Target, a thioredoxin family protein from Streptococcus: MKKWQATVLVCASLVCLSACKNQTTSETDKQNADKQAKVSSQMAKQGEAVPDFELMGVDGKTYRLSDYKGKKVYLKFWASWCSICLASLPDTDELAKEASDDYVILTVVSPGQKGEQSEEAFKKWYQGLDYKDLPVLLDPSGQLLASYGVRSYPTQAFIDKEGKLVKTQPGFMDKETILQMLKNID

Starting design, an 88-residue minibinder: DDVIREIFRIFLAAYRRLRRIRSRKDAQKAYIALILELHAEYDRLGPDSNDEEDQRFERLLFLFYQAHRRNASVEELDEAFDRFARQQ

The binder's second and third helices lay against the target's helical stretch from Ser83 to Glu94, also reaching Phe172 and the N-terminal Lys3 and Trp4. Every structure and effect on binding here came from computational prediction, and none was measured.

## Variant 1: position 65

This variant had isoleucine in place of the binder's Tyr65, which rested on target Leu86. It seemed, in the model, to bind less strongly than the starting design. Isoleucine touched Leu86 and Ser83, but binder Glu58 lost its hydrogen bond to the Ser83 backbone. A smaller side chain may have covered this surface less well.

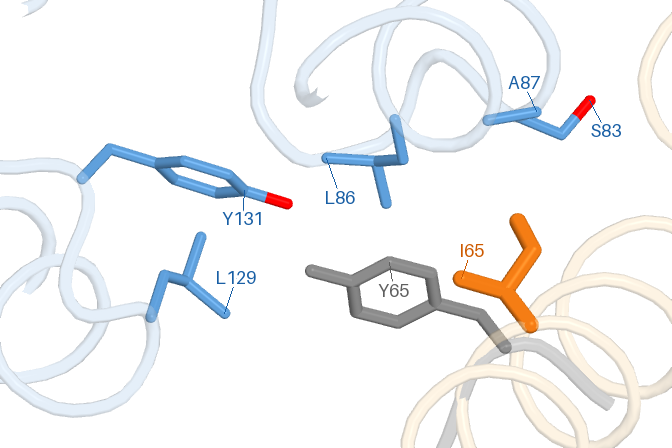
Isoleucine (orange) in place of Tyr65 (gray), with target residues including Ser83 and Leu86 in blue. The close-ups each come from a single predicted structure, whose polar contacts are dashed; the discussion ignores those that don't recur across predictions.

## Variant 2: position 28

Asparagine went in place of Gln28, which lay against target Pro90 and hydrogen-bonded to Asp91 and Glu94. With this substitution, the predicted grip was far looser than that of the current lead, still the starting design. No reliable pose emerged; the shorter amide may have lacked the reach.

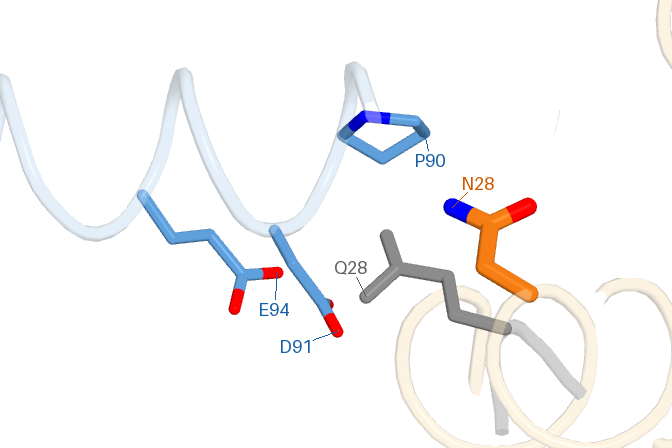
Asparagine in place of Gln28, overlaid on the earlier pose near target Pro90, Asp91 and Glu94.

## Variant 3: position 58

Tyrosine was put in place of Glu58, which hydrogen-bonded to target Trp4 and to both the side chain and backbone of Ser83. This was predicted to strongly disfavor complex formation. The binder could not be placed with confidence, perhaps because a bulky ring could not reproduce the carboxylate's bonds.

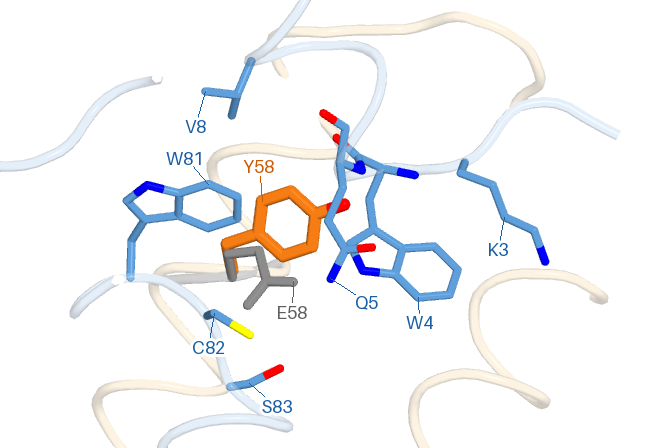
Tyrosine in place of Glu58, overlaid on the earlier pose near target Trp4, Trp81 and Ser83.

## Variant 4: positions 28 and 58

Valine in place of Gln28 came with arginine in place of Glu58, altering the residues bonded to target Asp91 and Glu94 and to Trp4 and Ser83, respectively. The pair counted as a large setback for predicted binding. No dependable pose resulted, and neither the lost amide nor the reversed charge could be blamed individually.

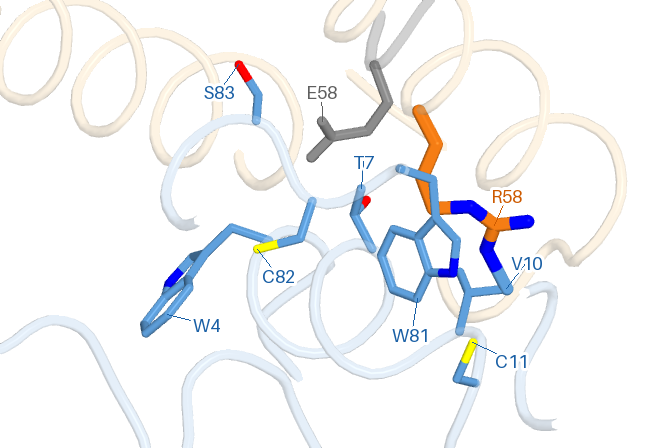
Arginine in place of Glu58, with target Trp4, Trp81 and Ser83.

## Variant 5: position 61

Here arginine stood in place of Leu61, which leaned on target Ser83. The computed result was a large loss of binding. The pose was uncertain, and a long, charged side chain plausibly fitted poorly so near the interface's center.

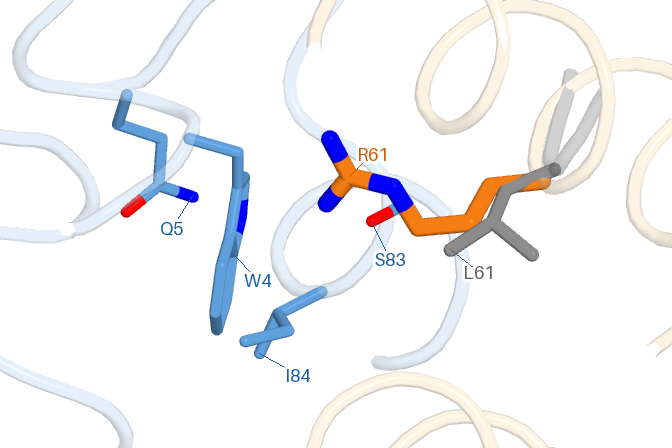
Arginine in place of Leu61, overlaid on the earlier pose near target Trp4, Ser83 and Ile84.

## Variant 6: positions 43 and 57

This variant combined isoleucine in place of Asp43, salt-bridged to target Lys3, with tyrosine in place of Phe57, which touched Trp4. It appeared in the prediction to bind far less strongly than the current lead. Without a trustworthy pose, either the lost charge or the added hydroxyl could have been responsible.

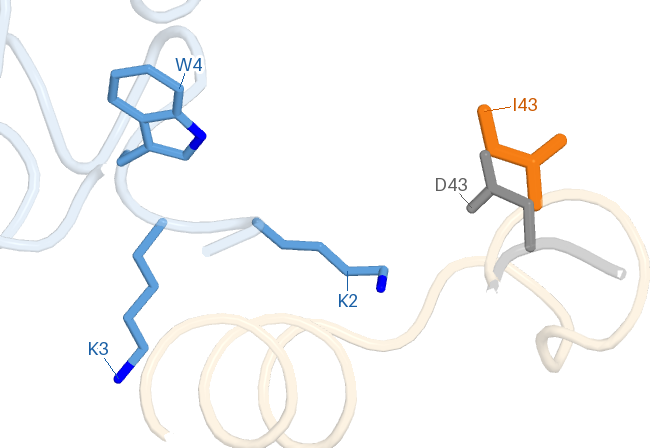
Isoleucine in place of Asp43, with target Lys2, Lys3 and Trp4.

## Variant 7: position 62

Tyrosine went in place of Phe62, which sat against target Leu86. Once it did, the modelled grip was far tighter, and this variant became the current lead. The ring kept Leu86 while its hydroxyl hydrogen-bonded to Trp125, probably adding a polar anchor at no cost in packing. Binder Lys25 also gained a salt bridge to target Glu94.

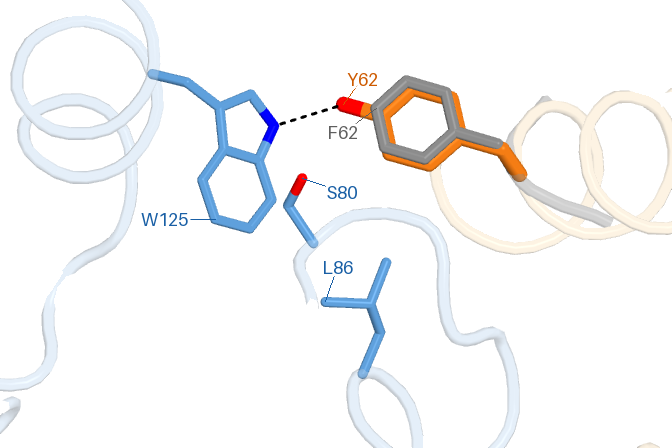
Tyrosine in place of Phe62, with target Ser80, Leu86 and Trp125.

## Variant 8: position 39

Phenylalanine was put in place of His39, a hydrogen-bond partner of target Ser83. By prediction, this strongly disfavored the complex. No credible pose was found, possibly because the new ring had no nitrogen to bond with serine.

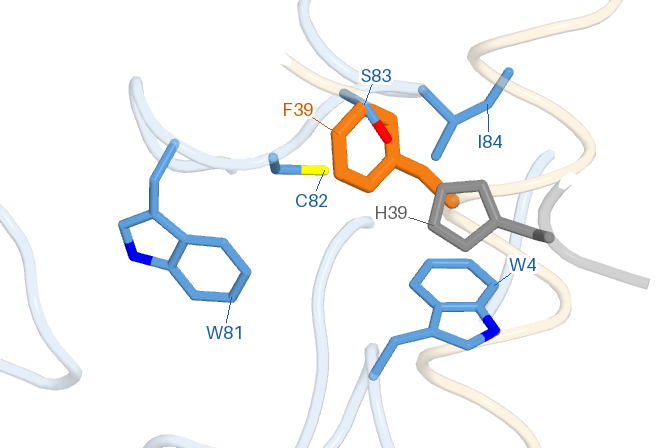
Phenylalanine in place of His39, overlaid on the earlier pose near target Trp4, Ser83 and Ile84.

## Variant 9: position 69

Glutamate stood in place of Arg69, which only grazed target Gly128 and Leu129. This was a major step back for expected binding. Glutamate found no stable partner, and the binder shifted, gaining polar contacts elsewhere but losing the bond from His39 to target Ser83. Arginine's faint contacts did not explain so large an effect.

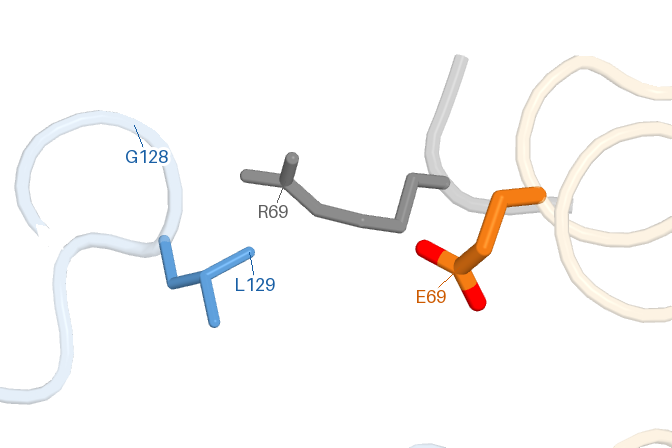
Glutamate in place of Arg69, with target Gly128 and Leu129.

## Variant 10: position 58

Aspartate went in place of Glu58, which in the current lead rested on target Trp81 and bonded to Ser83's side chain and backbone. The substitution brought a large predicted loss of binding. Aspartate merely brushed Trp81, and the pose moved. With the charge unchanged, reach was the likely problem.

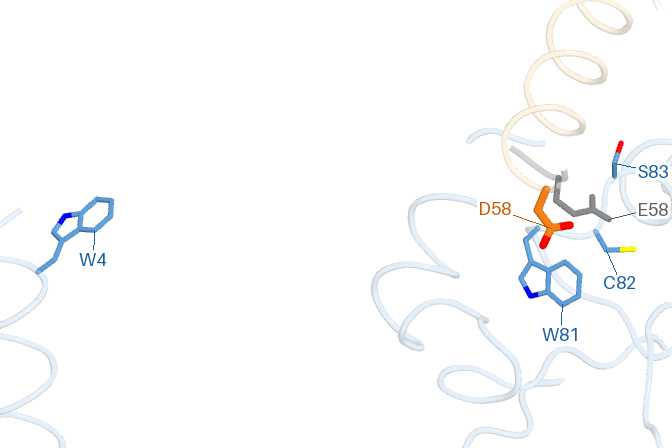
Aspartate in place of Glu58, with target Trp81, Cys82 and Ser83.

## Variant 11: position 54

This variant carried glutamine in place of Asp54, which lightly touched target Lys3. It seemed to bind far less strongly than the current lead in the model. Glutamine held no lasting contact, and in the shifted pose binder Ile35, His39 and Glu58 each lost an interaction with target Ser83. Why such a peripheral change spread so far was unclear.

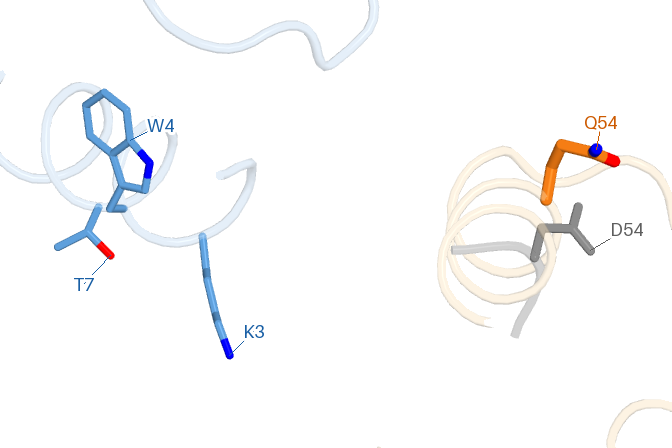
Glutamine in place of Asp54, with target Lys3, Trp4 and Thr7.

## Variant 12: position 62

Isoleucine was put in place of Tyr62, which contacted target Leu86 and hydrogen-bonded to Trp125. The expected grip then became far looser. No pose was convincing, presumably because isoleucine offered neither the ring that phenylalanine and tyrosine shared nor the hydroxyl.

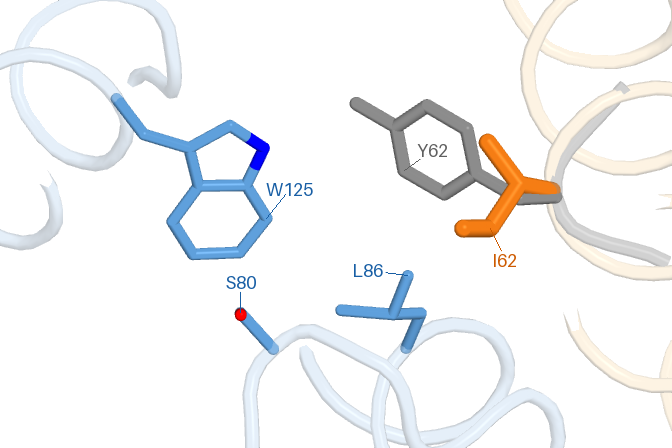
Isoleucine in place of Tyr62, overlaid on the earlier pose near target Leu86 and Trp125.

## Variant 13: position 36

Phenylalanine stood in place of Leu36, which nestled against target Ile84 and Phe172. This was computed to work heavily against complex formation. The binder's placement was unreliable, suggesting that a rigid ring suited this spot less than leucine did.

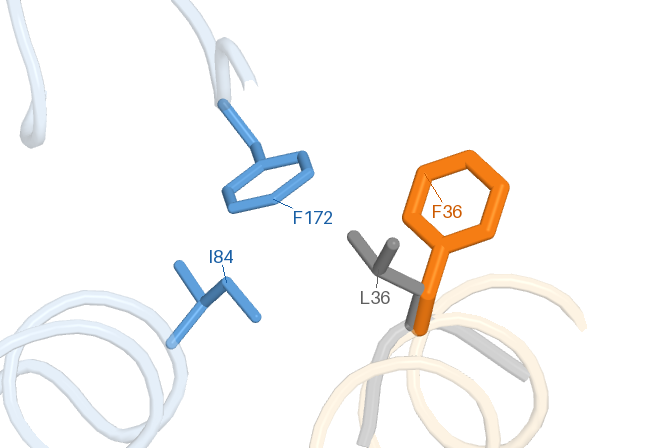
Phenylalanine in place of Leu36, overlaid on the earlier pose near target Ile84 and Phe172.

## Variant 14: position 65

Tryptophan went in place of Tyr65, which touched target Leu86. This was a gain for predicted binding, and it joined Tyr62 in the current lead. The indole spanned Leu86, Trp125 and Leu129, probably burying more of that hydrophobic patch than tyrosine or isoleucine could.

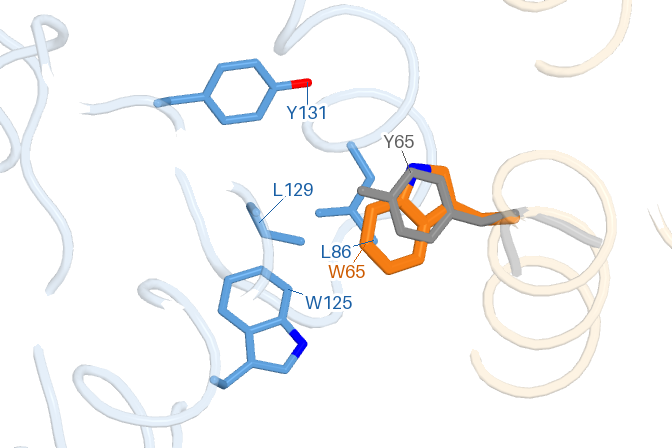
Tryptophan in place of Tyr65, with target Leu86, Trp125 and Leu129.

## Variant 15: positions 32 and 51

Leucine in place of Ile32, which packed against target Ala87, Ser88 and Phe172, came with glutamate in place of Asp51, which had no regular partner. The result was an improvement in modelled binding, and both were carried forward. Leucine kept the same partners, glutamate skimmed target Val10, and the pose shifted, costing binder Gln28 its bonds to Asp91 and Glu94. These contacts neither explained the gain nor singled out one substitution.

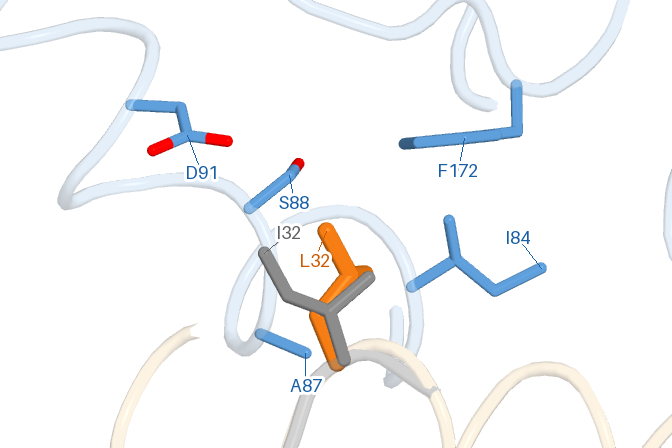
Leucine in place of Ile32, with the old binder overlaid on the new pose near target Ala87, Ser88 and Phe172.

## Variant 16: positions 36 and 65

This variant paired tyrosine in place of Leu36, then touching target Trp4, Ile84 and Phe172, with glutamine in place of Trp65, which covered Leu86, Trp125 and Leu129. It appeared to bind far less strongly than the current lead, according to the prediction. Tyrosine lost Trp4, glutamine kept only Leu86, and binder His39 left target Ile84. Reduced hydrophobic packing was a plausible cause, though the two effects could not be separated.

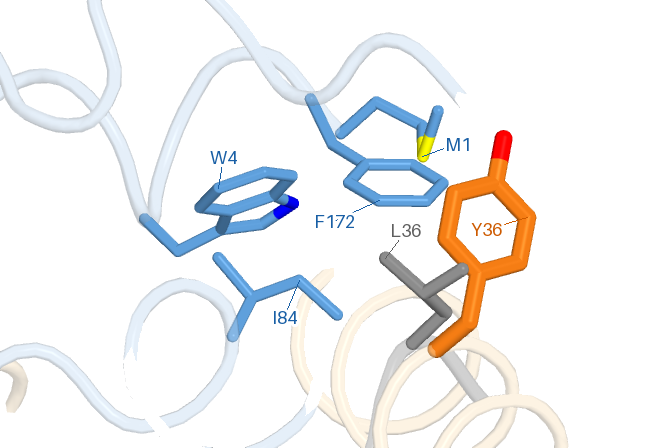
Tyrosine in place of Leu36, with target Trp4, Ile84 and Phe172.

## Variant 17: position 58

Leucine was put in place of Glu58, still resting on target Trp81 and bonded to Ser83. With it, the predicted grip was far looser than the current lead's. The pose shifted and leucine made no consistent contact, likely because it could not accept Ser83's hydrogen bonds.

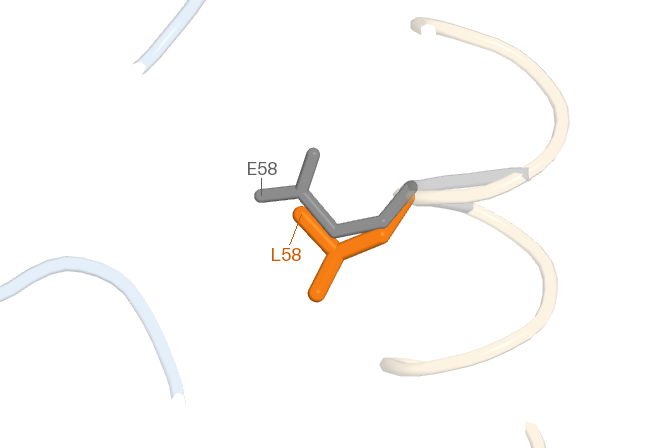
Leucine in place of Glu58, with the old binder overlaid on the new pose and no target residue near enough to draw.

## The final design

Variant 15 was the best overall, with Leu32, Glu51, Tyr62 and Trp65. Its interface was modelled with confidence, and its predicted binding was far better than the starting design's.

Final sequence: DDVIREIFRIFLAAYRRLRRIRSRKDAQKAYLALILELHAEYDRLGPDSNEEEDQRFERLLYLFWQAHRRNASVEELDEAFDRFARQQ

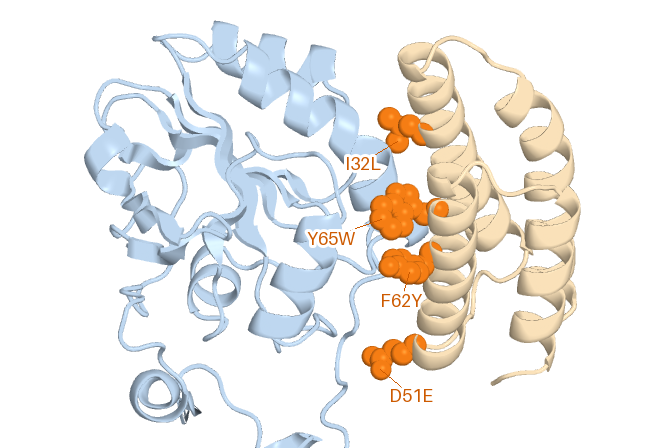
The final complex, with the target pale blue, the binder pale orange and the substituted side chains as orange spheres.

The predictions favored polar partners for target Ser83: histidine at binder position 39 and glutamate at 58, where shorter, nonpolar and aromatic replacements all fared badly. Around these they favored aliphatic packing, with binder Leu32, Ile35, Leu36 and Leu61 covering target Ser83, Ile84, Ala87 and Phe172. The target's Leu86, Trp125 and Leu129 patch rewarded aromatics, namely a hydrogen-bonding tyrosine at binder position 62 and a broad tryptophan at 65.

The predictions argued against rings at binder position 36, arginine at 61, smaller side chains at 62 or 65, and shortening Gln28. They also favored keeping the binder's Asp54 and Arg69, whose replacement was costly despite their slight contacts.